Q: The target is the PqqA binding protein of Kluyvera intermedia: MKDNVIPAFRRGYRMQWEAAQDSHVVLYPEGMAKLNETAVAILELVDGKQDVAAIVATLDARFPDAGGVGDDVKEFLQSAIEQKWIQCREPE

The starting antibody Fv is: VH: QVQLVQSGAEVKKPGASVKVSCKAFGYTFTRHAIHWVRQAPGQGLEWVGWINMAFRLTRYAQKFQGRVTMTRDTSISTAYMELSRLRSDDTAVYYCARTRRRFSSSADSWGQGTMVTVSS VL: DIQMTQSPSSVSASVGDRVTIACQASQYVGIFLNWYQQRPGKAPQLLIYAASKLQSGVPSRFSGSGSGTDFTLTINSLQPEDFATYYCQQTAGSTVTFGGGTKLEIK

Predicted structure:
Amino acid sequence: MKDNVIPAFRRGYRMQWEAAQDSHVVLYPEGMAKLNETAVAILELVDGKQDVAAIVATLDARFPDAGGVGDDVKEFLQSAIEQKWIQCREPE
Amino acid sequence: QVQLVQSGAEVKKPGASVKVSCKAFGYTFTRHAIHWVRQAPGQGLEWVGWINMAFRLTRYAQKFQGRVTMTRDTSISTAYMELSRLRSDDTAVYYCARTRRRFSSSADSWGQGTMVTVSS
Amino acid sequence: DIQMTQSPSSVSASVGDRVTIACQASQYVGIFLNWYQQRPGKAPQLLIYAASKLQSGVPSRFSGSGSGTDFTLTINSLQPEDFATYYCQQTAGSTVTFGGGTKLEIK
């Protein structure tokens, strides 16, 4: 996964807080999926506007003790692509 | 080489507490979360909880809420699980296991296990 | 909590056989499902993560498939070292749960 691709939720998919589940979920046409806190931290930065490098930089600043979270973020985003929650576009 | 080394076996009376340690070697301790999983004799695996060092986040299985505390000391790369108000059905081998990555929840390296026996 | 149901609870098989083990989640878990092997007296070992991805060092006779709520672990051409107990584990929710296990015994 290149650092300059821009992730976005696929049409019909979105993340929101679901009070009945006491959890964030990804909503899709046929249902919903609960999200753990790690998934929420990454997916809340997926806006269709910022690239992977910007997402990683934000999370690196949020978790400064760790020596970089870039590989972790890319692995999660790849799993989200495989589940068809998100897609990536190339810039310009 | 990744290795998790746990503290030795414990024998406890009902009502006591136990604190199990898990010392990590061969990787950057703060880049991985730690699960705690137990197994009663002849039984399956039961998740107790996990601690994520980066998020400063703990989660416990519902049945352990109020009785378990998971902590860590990053200066010595060691995770701890303390279980209080012990009862006989807490008798089990307790494992620590690290995740593949900080945001991964799959456990790719396991400690040797710590037997905790609770008997009167 | 998301409940994980494994079937069968035990199976007898011969070296060289193909065995399948099923795991069903009570709620959608997507691909956030792992498989572990536990030999008697040993700690568990990761076999499969993300439903179908083979952990480094695991023989290719192991494979995982499925997504959502229904998952399968397949072992092709069983070897003597494969006789163990197998567990699925979901990590989609904020709490983690294991299946009840499947004991694979030599016939």
């Amino acid at each position: 996964m290149k650092d300059n691709v821009i992730p976005a939720f696929r049409r019909g998919y979105r993340m929101q807080w679901e009070a009945a589940q006491d959890s964030h979920v990804v909503l899709y046409p046929e249902g919903m999926a609960k999200l753990n806190e790690t998934a929420v931290a990454i997916l809340e930065l997926v806006d269709g506007k910022q690239d992977v490098a910007a997402i990683v930089a934000t999370l690196d600043a949020r978790f400064p003790d760790a020596g970089g979270v870039g590989d972790d973020v890319k692995e999660f985003l790849q799993s989200a692509i495989e589940q068809k929650w998100i897609q990536c576009r190339e810039p310009e | 080489q990744v290795q998790l080394v746990q503290s030795g076996a414990e024998v406890k009376k009902p009502g006591a507490s136990v604190k199990v340690s898990c010392k990590a070697f061969g990787y950057t301790f703060t880049r991985h979360a730690i699960h705690w999983v137990r197994q009663a004799p002849g039984q399956g695996l039961e998740w107790v909880g996990w601690i994520n060092m980066a998020f400063r986040l703990t989660r416990y299985a519902q049945k352990f809420q109020g009785r378990v505390t998971m902590t860590r000391d990053t200066s010595i790369s060691t995770a701890y699980m303390e279980l209080s108000r012990l009862r006989s059905d807490d008798t089990a081998v307790y494992y620590c296991a690290r995740t593949r990555r900080r945001f991964s929840s799959s456990a790719d390296s396991w400690g040797q296990g710590t037997m905790v026996t609770v008997s009167s | 909590d998301i409940q994980m149901t494994q079937s069968p609870s035990s199976v007898s098989a011969s070296v060289g056989d193909r065995v399948t083990i099923a795991c069903q989640a009570s709620q959608y878990v997507g691909i956030f499902l792992n498989w572990y092997q536990q030999r008697p007296g040993k700690a568990p070992q990761l076999l499969i993560y993300a439903a179908s991805k083979l952990q480094s060092g695991v023989p290719s006779r192991f494979s995982g498939s499925g997504s959502g709520t229904d998952f399968t672990l397949t072992i092709n051409s069983l070897q003597p070292e494969d006789f163990a107990t197998y567990y699925c584990q979901q990590t989609a929710g904020s709490t983690v749960t294991f299946g009840g296990g499947t004991k694979l015994e030599i016939k």

A: All structures and binding effects here are computed predictions, not measurements.

Q: Numbering each chain sequentially, with H: for heavy, L: for light and no prefix for the target, what does H:R100K + H:S104V + L:I31Q do?

A: In the starting reference, H:R100 forms a salt bridge with E75, H:S104 grazes E75, and L:I31 rests against S79 and Q83. Predicted affinity is far lower. No reliable pose emerges, so contacts cannot show which substitution is responsible.

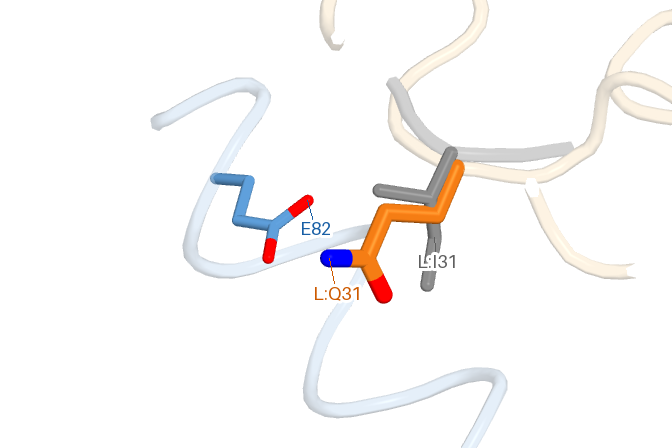
L:I31Q near E82, with the old binder overlaid on the new pose (old side chain gray, new orange, target blue). The close-ups each come from a single predicted structure, whose polar contacts are dashed; some don't hold up in repeat predictions, and the text doesn't count them.

Q: What about H:R100N + L:T91H + L:S94Y?

A: H:R100 pairs with E75, the L:T91 backbone hydrogen-bonds to N36, and L:S94 skims N36 and E37. Predicted binding is about the same. L:H91 keeps the backbone bond, while L:Y94 contacts W17, S23, L35, N36 and E37 and hydrogen-bonds to H24. Salt bridges from H:R100 to E75, H:R101 to D72 and L:K53 to E82 disappear, so gains and losses may cancel.

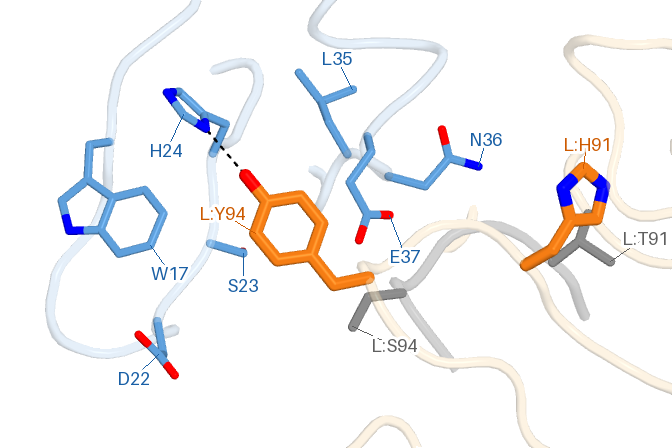
L:S94Y and L:T91H with W17, H24, N36 and E37.

Q: And H:R101G?

A: The arginine forms salt bridges with the helical residues D72 and E75. Removing it is expected to make little difference. Glycine only brushes D72, but neighboring H:R102 gains hydrogen bonds to G67 and D72, which may compensate.

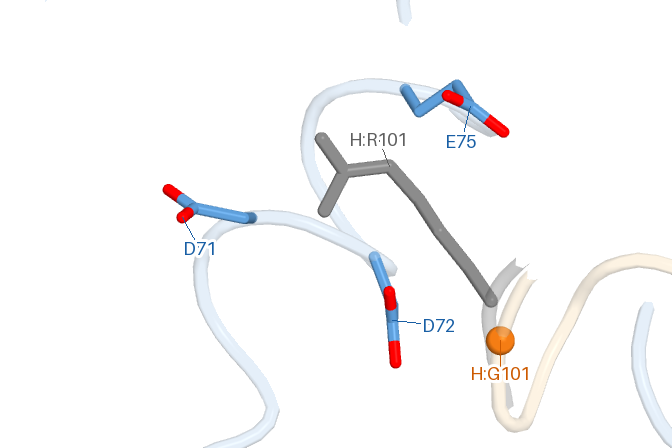
H:R101G beside D71, D72 and E75.

Q: How does H:A54L + H:S105M + L:A92L fare?

A: H:A54 scarcely reaches F63, H:S105 grazes N36, and L:A92 bonds with N36 backbone to backbone. Predicted affinity is much higher, and this mutant becomes the reference. H:L54 lies against F63 and A66, H:M105 against N36, and L:L92 against W85 while keeping the backbone bond. Larger nonpolar side chains probably fill spare room along the target's loops, though none can be credited individually.

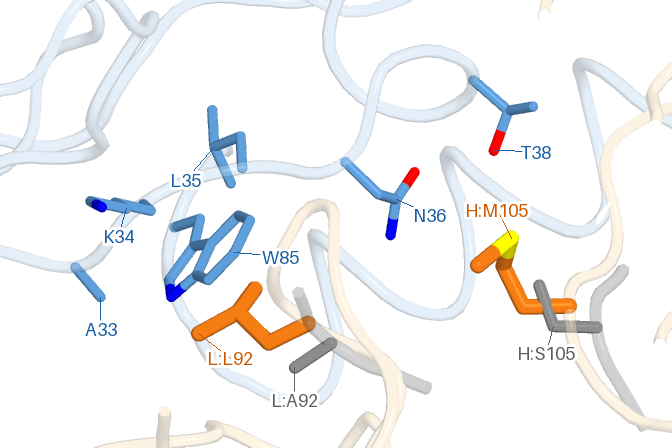
L:A92L and H:S105M with L35, N36, T38 and W85.

Q: What does H:R101G do in this background?

A: H:R101 still pairs with D72 and E75, and again predicted affinity hardly moves. Glycine retains just a faint contact with D72, suggesting that these salt bridges bring little net benefit. The reference keeps arginine.

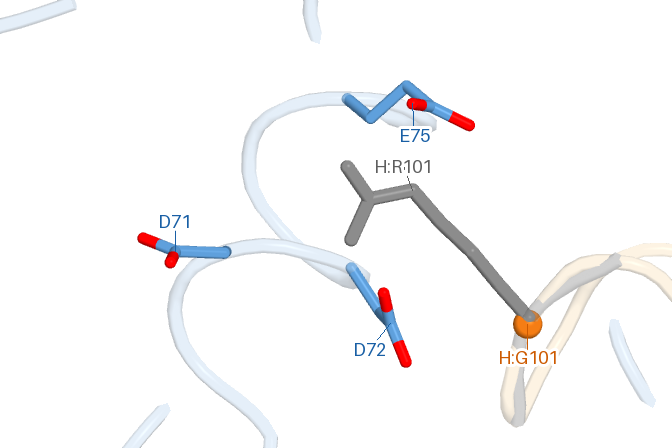
H:R101G with D71, D72 and E75.

Q: What happens with L:I31N?

A: This CDR-L1 isoleucine leans on S79 and Q83, with its backbone bonded to Q83. The substitution is predicted to improve binding and joins the reference. Asparagine keeps that bond and adds hydrogen bonds to Q83 and to the side chain and backbone of S79. A short amide likely suits this polar helix surface better than a hydrocarbon.

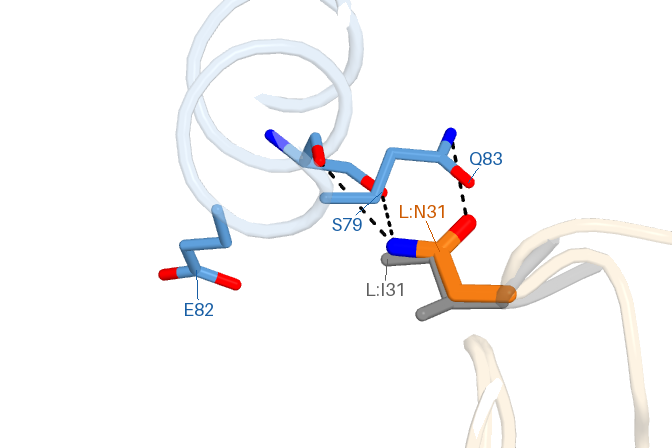
L:I31N with S79, E82 and Q83.

Q: And L:G93A?

A: The CDR-L3 glycine lightly touches K34, L35 and N36. Expected binding is essentially unchanged, so the reference stands. Alanine only skims K34 and N36, apparently giving its methyl group little to do.

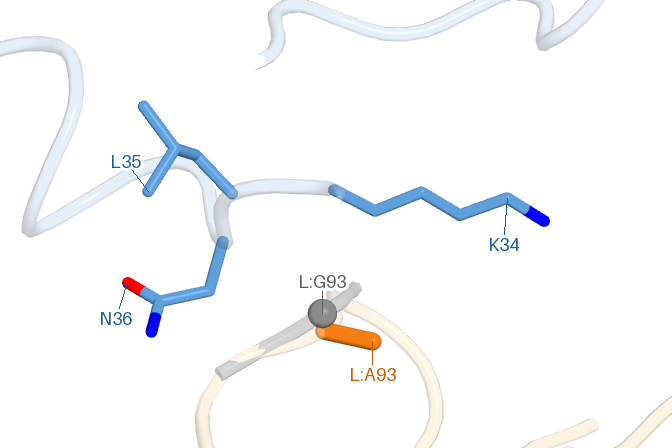
L:G93A beside K34, L35 and N36.

Q: What about H:R31A + H:R102H + L:F32Q?

A: H:R31 touches A66 and bonds to the D65 backbone. H:R102 bonds to the A66 and G68 backbones and forms a salt bridge with D72, while L:F32 nestles against A39, F76 and W85. The combination is expected to hurt greatly. H:A31 loses the D65 bond, H:H102 loses the A66 bond and the salt bridge, and L:Q32 trades its packing for a hydrogen bond to S79. Any of these losses could contribute.

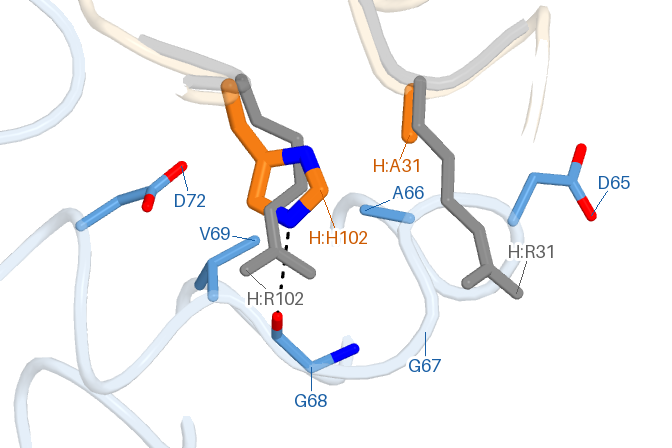
H:R102H and H:R31A with D65, A66, G68, V69 and D72.

Q: What does L:Y49A do?

A: This framework tyrosine makes only marginal contact with E75. Predicted affinity is lower. Alanine has no stable target contact, L:K53 switches from E82 to E75, and L:L92 loses its packing against W85. The tyrosine may help position nearby loops, since its direct contact explains little.

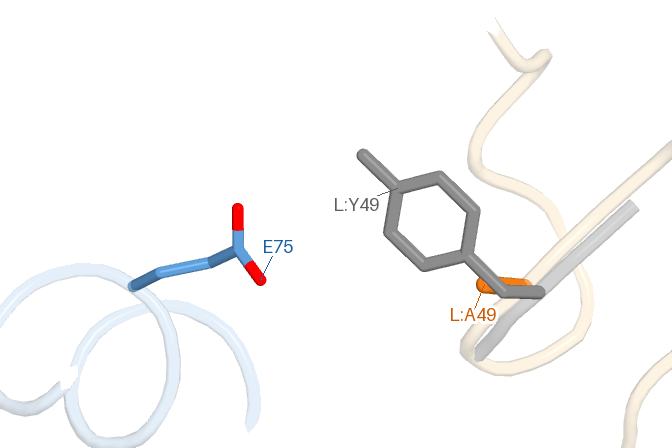
L:Y49A near E75.

Q: How about H:L54Y + L:N31Y + L:T91N?

A: H:L54 sits against F63 and A66, L:N31 hydrogen-bonds to S79 and Q83, and the L:T91 backbone bonds to N36. This mutant is predicted to impair binding severely, and its pose is too uncertain to interpret. The tyrosines might crowd the interface, but the substitutions' effects cannot be separated.

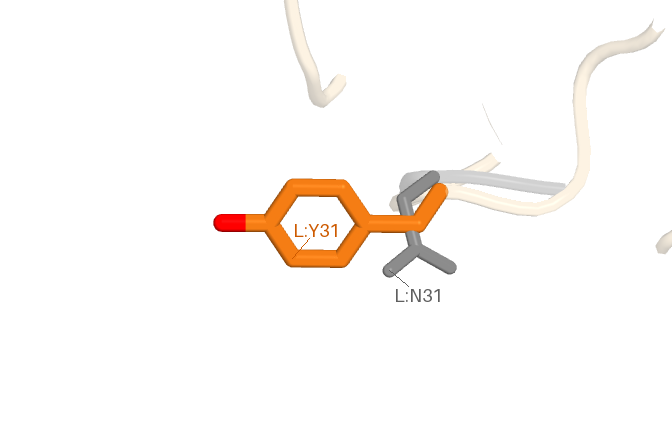
L:N31Y, with the old binder overlaid on the new pose and no target residue close enough to draw.

Q: And L:F32Q alone?

A: The ring contacts A39, F76 and W85. Without it, predicted affinity is far lower. Glutamine's hydrogen bond to S79 apparently cannot replace aromatic packing on this hydrophobic patch. This substitution could account for the earlier triple mutant's drop, leaving the cost of H:R31A and H:R102H unresolved.

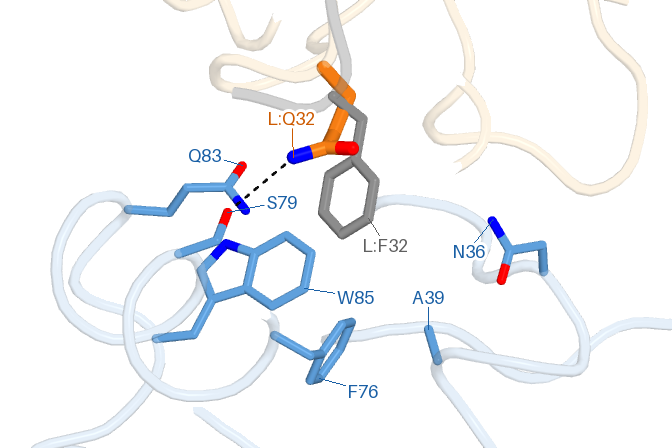
L:F32Q with A39, F76, S79 and W85.

Q: What happens with L:N31S?

A: Asparagine hydrogen-bonds to S79 and Q83, and replacing it with serine is expected to hurt. Serine retains the packing and backbone bond with Q83 but loses the side-chain bonds. Polarity alone seems insufficient without the amide's reach and geometry.

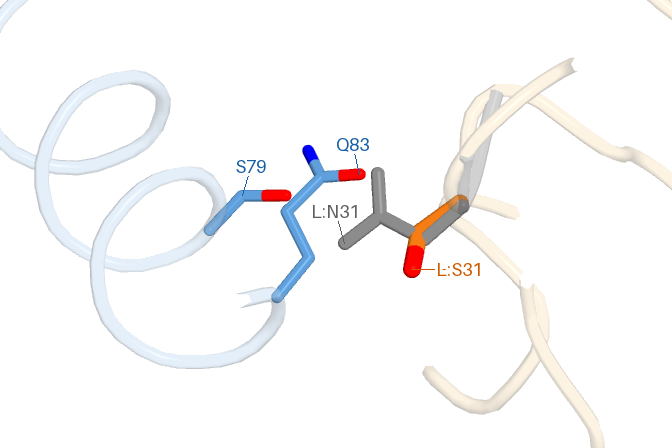
L:N31S with S79 and Q83.

Q: And H:H32Y?

A: This CDR-H1 histidine has no consistent contact with the target. Predicted affinity is slightly higher, making this mutant the reference. Tyrosine also lacks a consistent contact, and H:R102 loses its packing against A66, so the contacts do not explain the small gain.

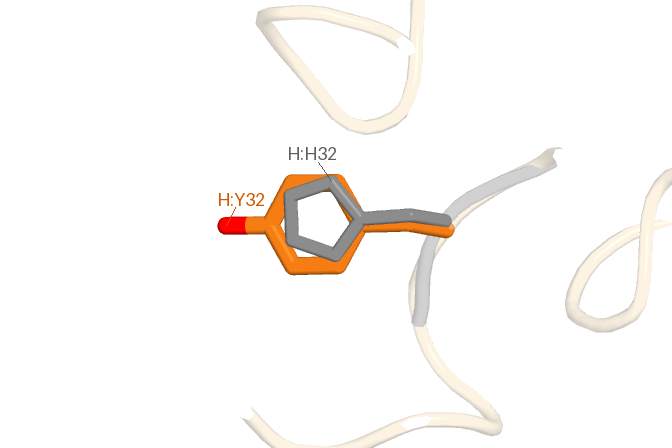
H:H32Y, with no target residue near enough to show.

Q: What about L:Y28L + L:F32L + L:L92Q?

A: All three original residues touch W85. L:Y28 also meets the target's Y28, L:F32 meets A39 and F76, and L:L92 meets L35 and bonds to N36. The mutant is predicted to impair binding sharply. Neither new leucine reaches W85, and L:L32 merely brushes N36 and S79. L:Q92 keeps W85 and its backbone pairing with N36, and gains K34. Lost aromatic packing is a plausible cause, though no substitution is isolated.

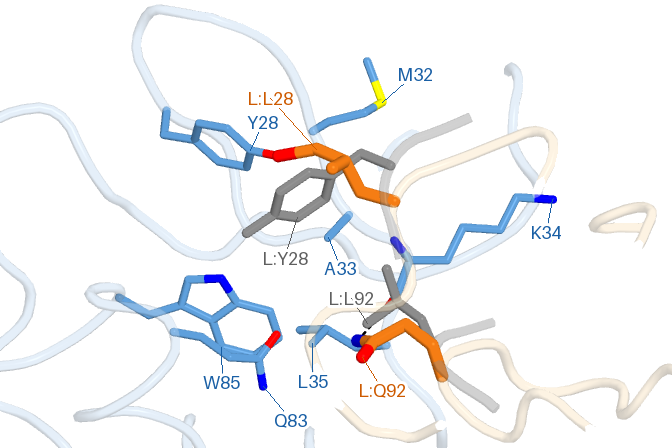
L:L92Q and L:Y28L with target residues Y28, K34, L35 and W85.

Q: Which design is best overall?

A: The one carrying H:H32Y + H:A54L + H:S105M + L:I31N + L:A92L. Its interface is confidently modelled, and its predicted affinity is far higher than the starting design's.

Its sequence is: VH: QVQLVQSGAEVKKPGASVKVSCKAFGYTFTRYAIHWVRQAPGQGLEWVGWINMLFRLTRYAQKFQGRVTMTRDTSISTAYMELSRLRSDDTAVYYCARTRRRFSMSADSWGQGTMVTVSS VL: DIQMTQSPSSVSASVGDRVTIACQASQYVGNFLNWYQQRPGKAPQLLIYAASKLQSGVPSRFSGSGSGTDFTLTINSLQPEDFATYYCQQTLGSTVTFGGGTKLEIK

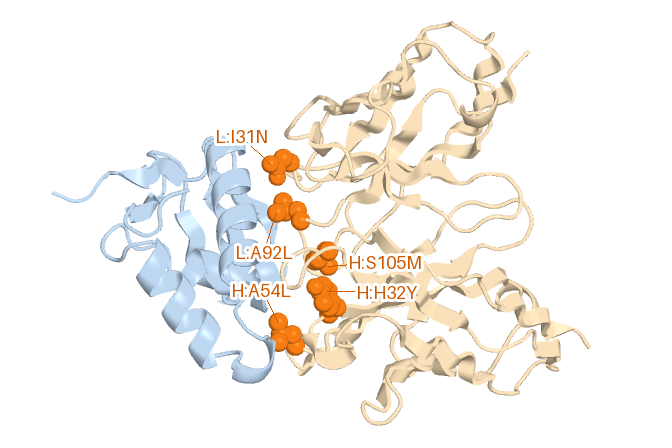
The whole final complex, with the target pale blue, the binder pale orange and side chains that differ from the start as orange spheres.

Q: What does this target want from a binder?

A: The predictions favor an aromatic ring at L:32 against A39, F76 and W85, and asparagine at L:31 for S79 and Q83. As a group, they favor larger nonpolar residues at H:54, H:105 and L:92, facing F63, N36 and W85 respectively. Tyrosine is preferred over alanine at L:49 and, slightly, over histidine at H:32.

The best model also has H:F55 and H:F103 against T38 and F63, backbone bonds from L:T91 and L:L92 to N36, and basic residues facing E37, D72, E75 and E82. Most of these are not tested individually, and H:R101 appears dispensable. The predictions argue against trading the L:32 ring for a polar side chain, shortening L:N31, or assuming that a residue with little target contact is free to change.